# Varying a minibinder against a Marinomonas cytochrome c5

The target is a cytochrome c5 family protein from Marinomonas, and the sequence used here may be a single domain of it.

Target sequence: MHSQAANADAPHNNQSTKPYKGRAVEQIYNTYCIACHMSGVAGAPRFGHAEDWQPHVDKGIEVLLEHVITGFKAMPPRGICSDCSDEELLHTIHYMIDQSQ

The starting design, a three-helix minibinder of 81 residues: SEEERRRAFEEFQERFARELAALSPAEKRELRRTFPKSGEWFRRRLLEMYREARTPEERREAFYELQFYRAIEIVVFYGDQ

Co-folded model of the target and the binder:
Amino acid sequence: MHSQAANADAPHNNQSTKPYKGRAVEQIYNTYCIACHMSGVAGAPRFGHAEDWQPHVDKGIEVLLEHVITGFKAMPPRGICSDCSDEELLHTIHYMIDQSQ
Amino acid sequence: SEEERRRAFEEFQERFARELAALSPAEKRELRRTFPKSGEWFRRRLLEMYREARTPEERREAFYELQFYRAIEIVVFYGDQ
Repeated sequence: MHSQAANADAPHNNQSTKPYKGRAVEQIYNTYCIACHMSGVAGAPRFGHAEDWQPHVDKGIEVLLEHVITGFKAMPPRGICSDCSDEELLHTIHYMIDQSQ
Repeated sequence: SEEERRRAFEEFQERFARELAALSPAEKRELRRTFPKSGEWFRRRLLEMYREARTPEERREAFYELQFYRAIEIVVFYGDQ
């Protein structure tokens, strides 16, 4: 009597069909990203604030990932996570955007 | 005013400390390990903004961002104690 809820959750997360083998994105956020993205220091888009993320979403996820990988303004390359894969970074970006809706 | 800014920093520090208290001990250790490197990058960029400021207001903004960064640093290392 409970499988219907699991199916309903999967459709609104379009990433449920993609195999992801990296670290839990919450762990990456909590250990590399939270200090800047919770505070909004130096214009970092704030976790939980959709208005901060919208201009970045409008430019496209590929551009946003490129900026995270190379560094952008005050954001260091890869968020200092030199051993995070591009896939891990992409999923963490999606996590922050999804949690900020 | 300066008093309003100080109060805002204190309120931010309290909220952020509550969030950090929810992290696991391993996550807190890792955050404390990673934060100095991002802080070095961050200070450098803020100092560049300060030097490139063309108005007193722009320079004051860069200075407040450096103070805000320090408020974050305090919470990362001492906020759950």

The site centers on a helical stretch of the target from Asn30 to Ser39. Beside it lie two loop regions, one from Gly40 to His49 and the other from Lys73 to Ile80. All structures and binding outcomes here are computed predictions, not measurements.

## Step 1: Glu27Ile

Binder Glu27, in helix 2, hydrogen-bonds to target Asn30 and rests against Thr31. With Glu27Ile in place, the binder is predicted to fall far short of the starting design. No reliable pose emerges, possibly because isoleucine cannot supply the hydrogen bond.

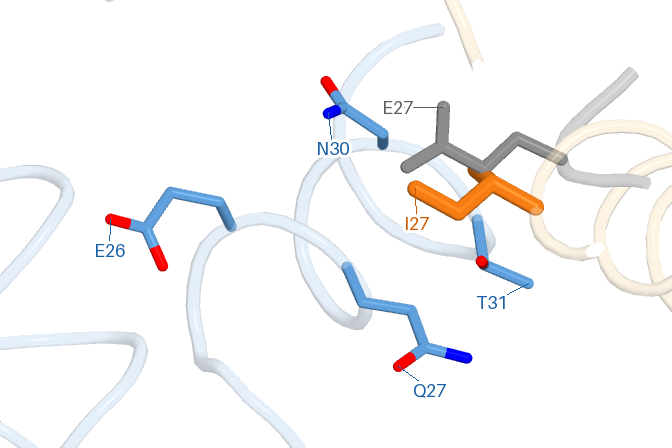
Glu27Ile, with the old side chain in gray, the new one in orange, and target Glu26, Gln27, Asn30 and Thr31 in blue. These views use one predicted model apiece and draw its polar contacts as dashes; the discussion ignores those that don't recur across predictions.

## Step 2: Phe35Trp

Binder Phe35, also in helix 2, lies against target Ala35. What Phe35Trp produces is much weaker predicted binding. The binder's placement becomes uncertain, and the double ring may be too bulky for this spot.

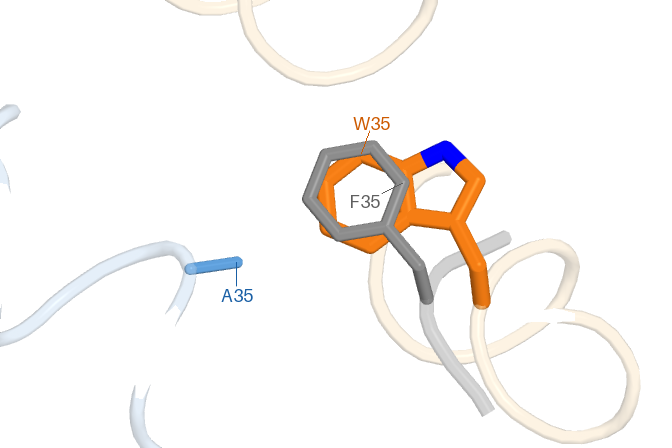
Binder mutation Phe35Trp beside target Ala35.

## Step 3: Phe16His

In helix 1, binder Phe16 covers target Ala35 and Met38. With Phe16His, the modeled complex seems more loosely bound. It has no dependable pose, but a smaller, more polar ring plausibly suits this nonpolar patch less well.

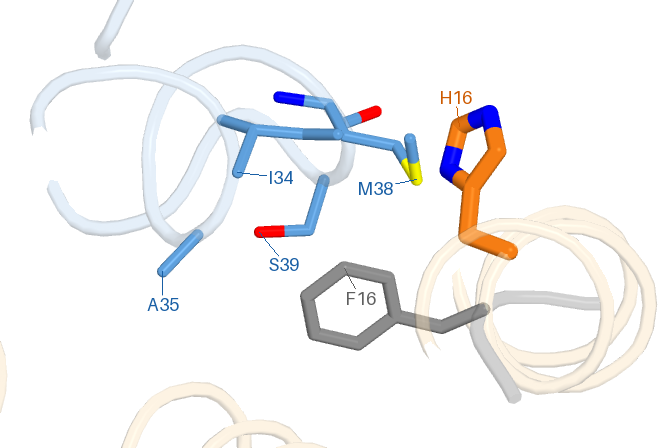
Phe16His with target Ile34, Ala35, Met38 and Ser39.

## Step 4: Leu31Ser

Binder Leu31 reaches from helix 2 to target Thr31 and Ile34. With Leu31Ser in place, the binder is predicted to underperform the starting design by a wide margin. Its contacts cannot be assigned, though small, polar serine probably leaves the hydrophobic surface uncovered.

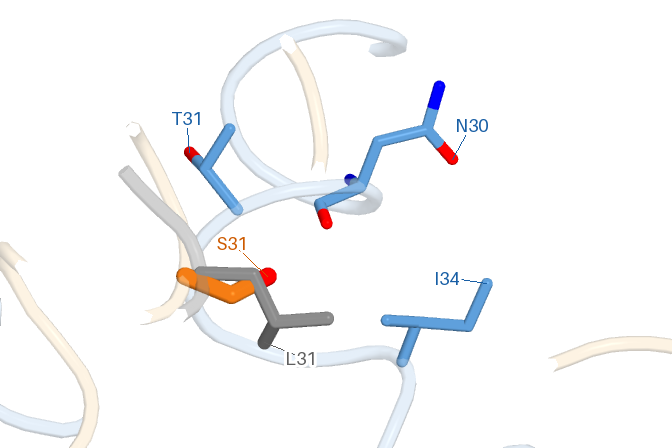
Leu31Ser, laid onto the earlier design's pose, with target Asn30, Thr31 and Ile34.

## Step 5: Thr34Ala

Binder Thr34, in helix 2, hydrogen-bonds to the backbone of target Thr31 and leans on Tyr32. Thr34Ala yields far weaker computed binding. The model settles on no trustworthy arrangement, and loss of the hydrogen-bonding hydroxyl is a likely cause.

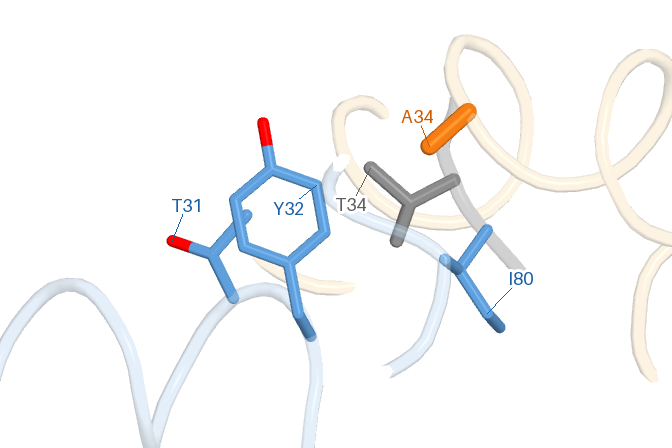
Thr34Ala with target Thr31, Tyr32 and Ile80.

## Step 6: Trp41Leu

Binder Trp41, in helix 2, spreads across target Met75, Pro76 and Pro77. With Trp41Leu, the modeled complex seems much more loosely bound. Its geometry is uncertain. Prolines pack well against aromatic faces, and leucine probably cannot replace that broad, flat surface.

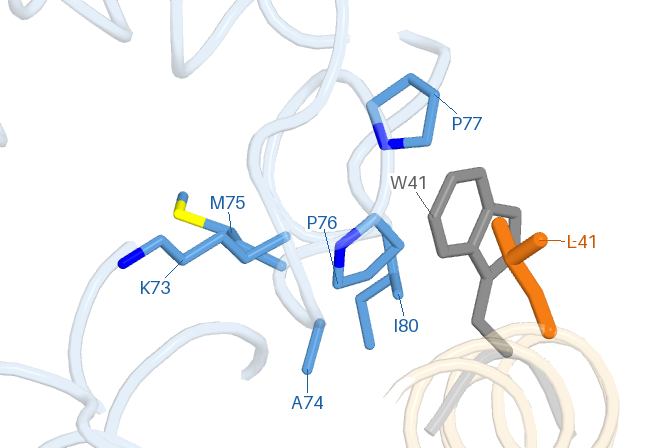
Trp41Leu with target Lys73 through Pro77 and Ile80.

## Step 7: Phe16Tyr

This mutation adds a hydroxyl to binder Phe16, the ring over target Ala35 and Met38. With Phe16Tyr in place, the binder is predicted to roughly match the starting design, which remains the best design so far. Tyr16 only grazes target Ile34, and binder Arg45 loses its hydrogen bond to the backbone of target Lys73. Set beside histidine, this suggests that the position prefers a six-membered aromatic ring.

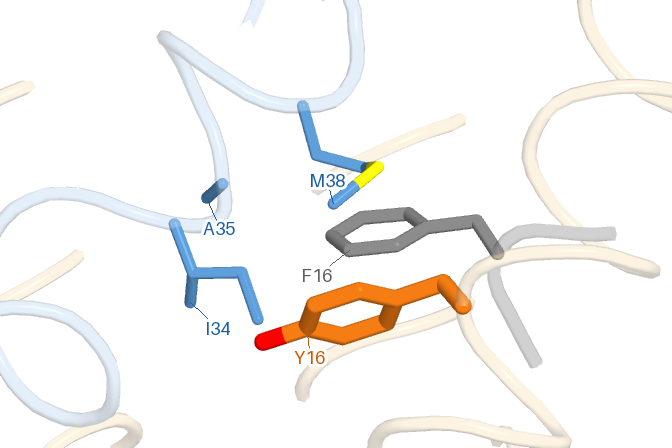
Phe16Tyr with target Ile34, Ala35 and Met38.

## Step 8: Phe42Met

Binder Phe42, in helix 2, touches both target loop regions, at Val41, Ala42 and Ala74. What Phe42Met produces is much tighter predicted binding, and the variant becomes the best design so far. Met42 keeps the contact with target Ala74 and reaches Cys36. A flexible, unbranched side chain probably fits between helix and loops better than a rigid ring, while remaining hydrophobic.

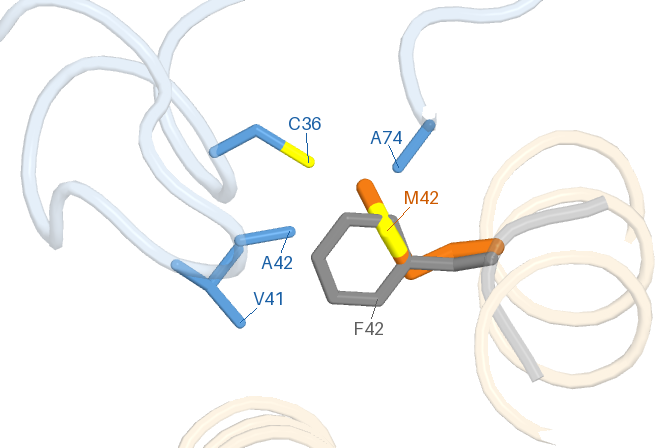
Phe42Met with target Cys36, Val41, Ala42 and Ala74.

## Step 9: Thr34His

In the design carrying Met42, binder Thr34 still bonds to the backbone of target Thr31 and touches Tyr32. With Thr34His, the modeled complex seems far more loosely bound. His34 finds no stable partner, and the pose shifts. Taken with the alanine result, this suggests a need for threonine's compact shape and well-placed hydroxyl.

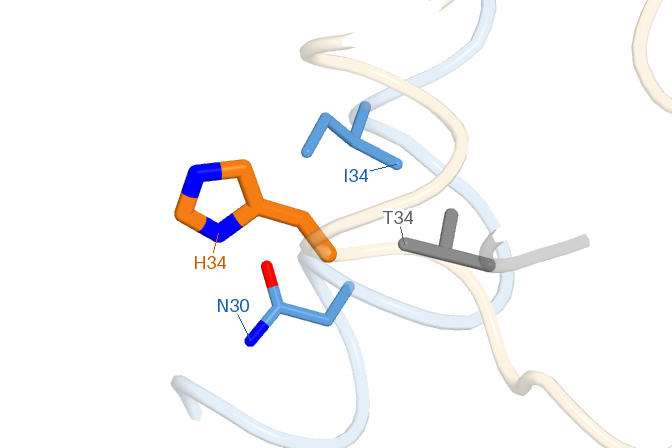
Thr34His, with the old binder laid onto the new pose, near target Asn30 and Ile34.

## Step 10: Phe12Gly

Binder Phe12, in helix 1, sits against target Met38 and Ser39. With Phe12Gly in place, the binder is predicted to outperform the best design so far, and the mutation is carried forward with Met42. Gly12 hardly reaches those residues, but binder Arg15 gains a hydrogen bond to the backbone of target Phe47, while binder Ile72 loses contact with target Val41. Removing the ring may let helix 1 settle more favorably, offsetting glycine's usual cost to a helix.

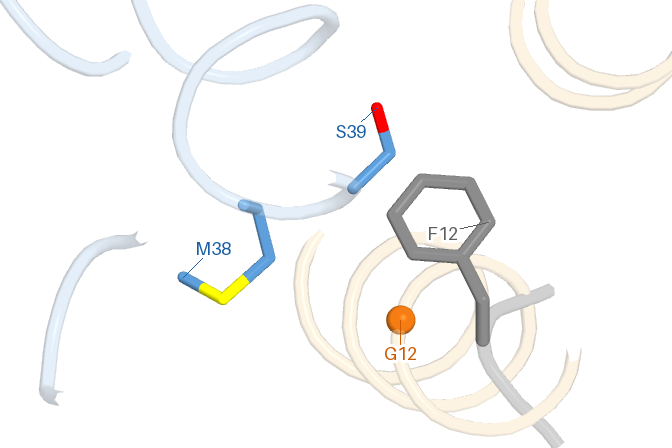
Phe12Gly, with the old binder laid onto the new pose, near target Met38 and Ser39.

## Step 11: Val76Trp

Binder Val76, in helix 3, just brushes target Ala35. Val76Trp gives much weaker predicted binding. Trp76 makes no lasting contact, and binder Ser38, Arg45 and Ile72 lose their respective interactions with target Ile80, the Lys73 backbone and Ala35. The added bulk probably disturbs the surrounding fit.

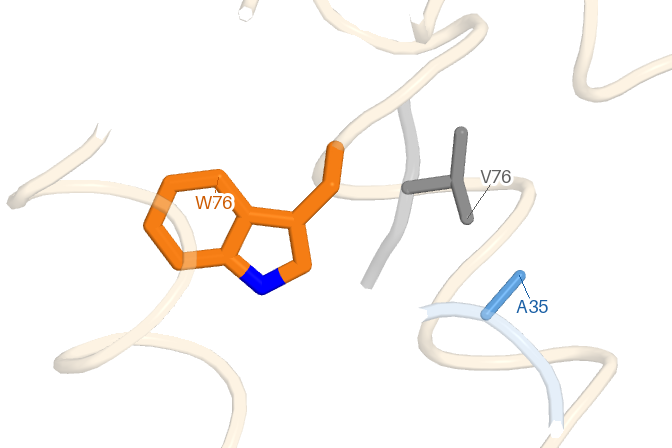
Val76Trp beside target Ala35.

## Step 12: Glu65Arg

Binder Glu65, in helix 3, rests on target Ala42 and hydrogen-bonds to its backbone. With Glu65Arg, the computed complex seems much more loosely bound. No convincing pose is found. Glutamate can accept a hydrogen bond from a backbone amide, whereas arginine's side chain is a donor, so the swap likely removes an anchor.

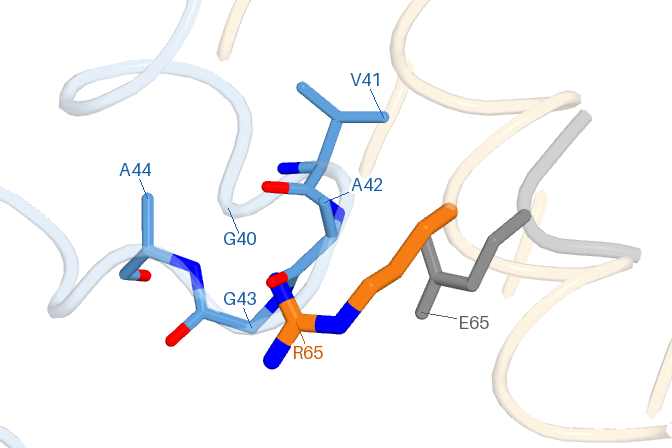
Glu65Arg, laid onto the earlier design's pose, with target Gly40 through Ala44.

## Step 13: Leu31Val

This mutation shortens binder Leu31, which contacts target Thr31 and Ile34. With Leu31Val in place, the binder is predicted to be about level with the best design so far, and leucine stays. Val31 only skims target Asn30, Thr31 and Ile34. Binder Phe16 gains contact with target Ser39, while binder Glu27 and Ile72 lose packing against the target helix. Given the serine result, hydrophobic character may matter more here than exact size.

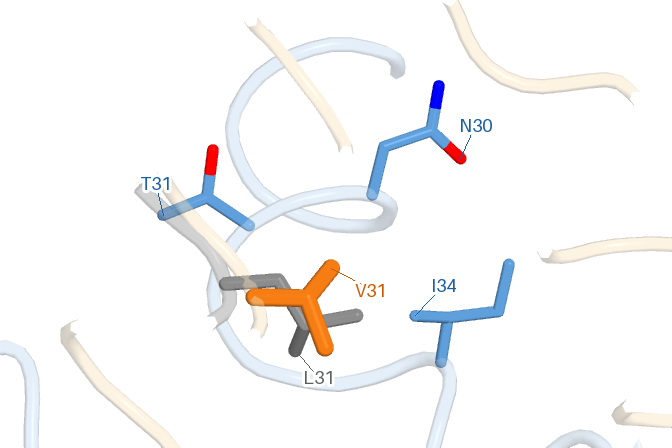
Leu31Val with target Asn30, Thr31 and Ile34.

## Step 14: Arg45Ala

Binder Arg45, in helix 2, hydrogen-bonds to the backbone of target Lys73 and touches Ala74. Arg45Ala leaves predicted binding essentially unaltered and is not kept. Ala45 still meets target Ala74, and binder Trp41 gains a hydrogen bond to the backbone of target Met75, which may compensate for the lost one.

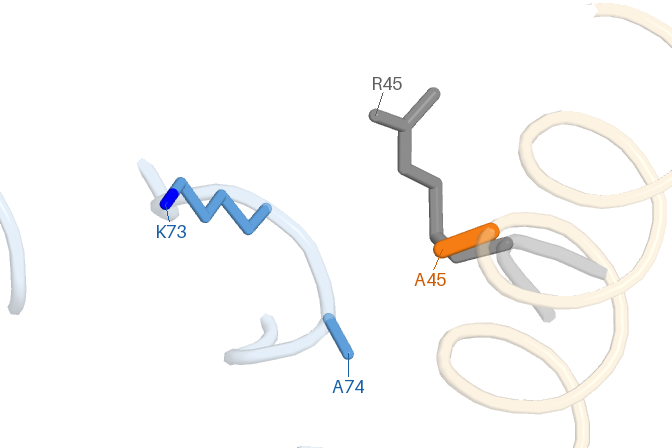
Arg45Ala with target Lys73 and Ala74.

## Step 15: Arg15Val

Binder Arg15, in helix 1, lies along target Met38 and hydrogen-bonds to His49 and the Phe47 backbone. With Arg15Val, the modeled complex seems about as tightly bound, so arginine stays. Val15 retains only the contact with target Met38, and binder Met42 loses touch with target Ala42. The arginine's hydrogen bonds appear dispensable, which cautions against crediting them for the gain from Phe12Gly.

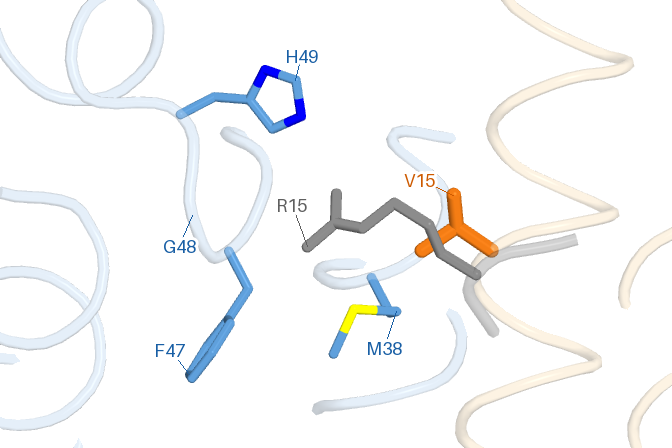
Arg15Val with target Met38, Phe47, Gly48 and His49.

## Step 16: Tyr69Leu

Binder Tyr69, in helix 3, makes glancing contact with target Val41. With Tyr69Leu in place, the binder is predicted to outperform the best design so far, and Leu69 joins Met42 and Gly12. Leucine's own contact is similarly faint. Neighboring binder Phe68 now reaches target Gly40, while binder Met42 loses target Val41 and Ala42, and binder Ser38 loses target Ile80. A smaller side chain may let helix 3 adjust, but the contacts do not clearly explain the gain.

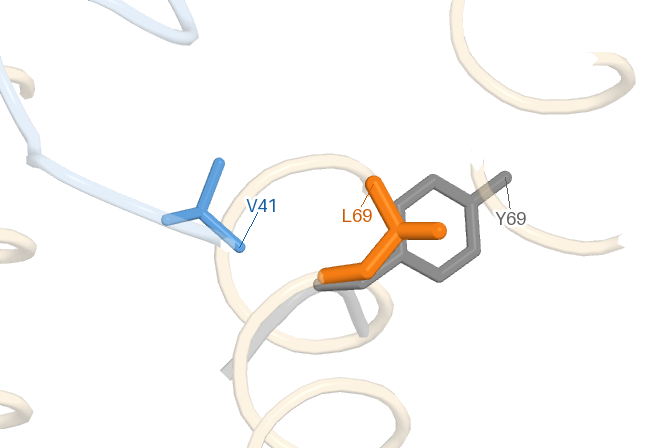
Tyr69Leu beside target Val41.

## Step 17: Arg33Pro

Binder Arg33, in helix 2, lightly touches target Tyr32. What Arg33Pro produces is far weaker predicted binding. The binder can no longer be placed reliably. Proline lacks the backbone amide hydrogen that a helix uses, so it probably distorts the segment carrying binder Leu31, Thr34 and Phe35.

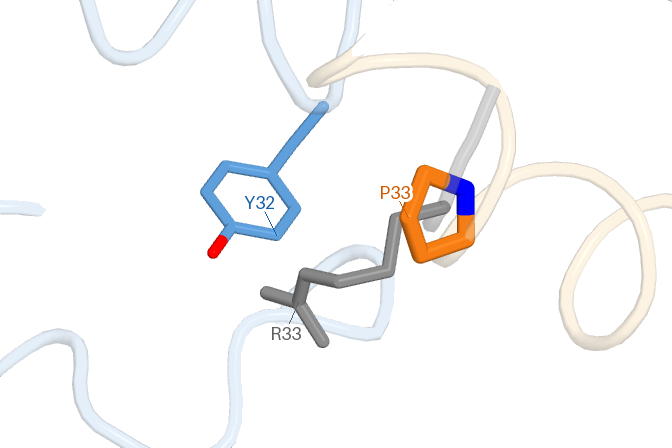
Arg33Pro beside target Tyr32.

## Step 18: Glu73Gln

Binder Glu73, in helix 3, has no persistent contact with the target. With Glu73Gln, the modeled complex seems about as tightly bound, and glutamate is retained. Gln73 finds no partner either, so the charge here probably matters little.

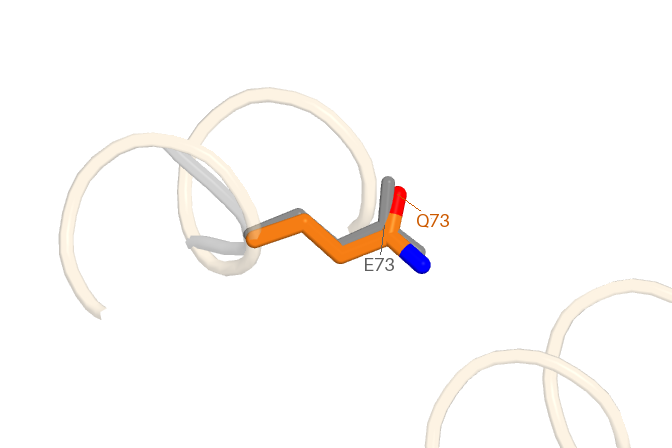
Glu73Gln, with no target residue close enough to be drawn.

## Step 19: Phe35Tyr

This mutation adds a hydroxyl to binder Phe35, which faces target Ala35. With Phe35Tyr in place, the binder is predicted to roughly match the best design so far, and the change is not adopted. Tyr35 keeps the same contact, and binder Leu69 packs more closely against target Val41. The position seems to have room for a hydroxyl at the ring's tip, though not for tryptophan's wider frame.

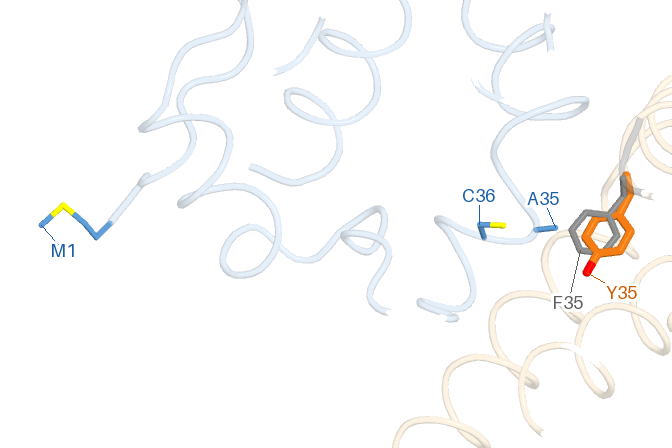
Phe35Tyr with target Met1, Ala35 and Cys36.

## The final design

The best design overall carries Phe12Gly, Phe42Met and Tyr69Leu. It is predicted to bind far better than the starting design, and its interface is modeled with confidence.

Final sequence: SEEERRRAFEEGQERFARELAALSPAEKRELRRTFPKSGEWMRRRLLEMYREARTPEERREAFYELQFLRAIEIVVFYGDQ

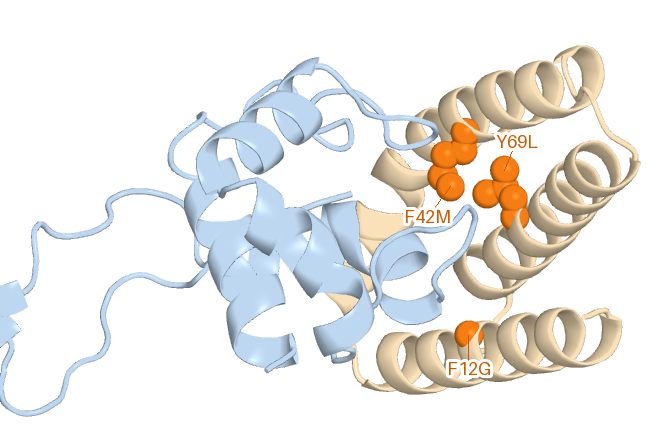
The whole final complex, with the target in pale blue, the binder in pale orange and the changes Phe12Gly, Phe42Met and Tyr69Leu as orange spheres.

## What this target wants from a binder

The predictions favor nonpolar cover for the target helix around Ile34, Ala35 and Met38. That means phenylalanine or tyrosine at binder positions 16 and 35, and leucine or valine at 31. They also favor binder Trp41 against target Pro76 and Pro77, and a flexible methionine at binder position 42, which in the final model touches target Cys36 and Pro76. Binder Phe68 and Ile72 add packing around target Ser39, though neither is varied here.

The polar residues that the predictions favor keeping are binder Glu27, Thr34 and Glu65, which hydrogen-bond respectively to target Asn30, the Thr31 backbone and the Ala42 backbone. Binder Arg15 and Arg45 also form hydrogen bonds in the models, yet either can be replaced with little predicted effect, so a visible bond is not always a needed one. At binder positions 12 and 69, glycine and leucine are favored over the original aromatic rings.

On the binder, the predictions argue against histidine at 16 or 34, serine at 31, leucine at 41, tryptophan at 35 or 76, charge reversal at 65, and loss of the hydrogen-bonding groups at 27 and 34. They also disfavor proline within helix 2, even at position 33, where the original side chain scarcely meets the target.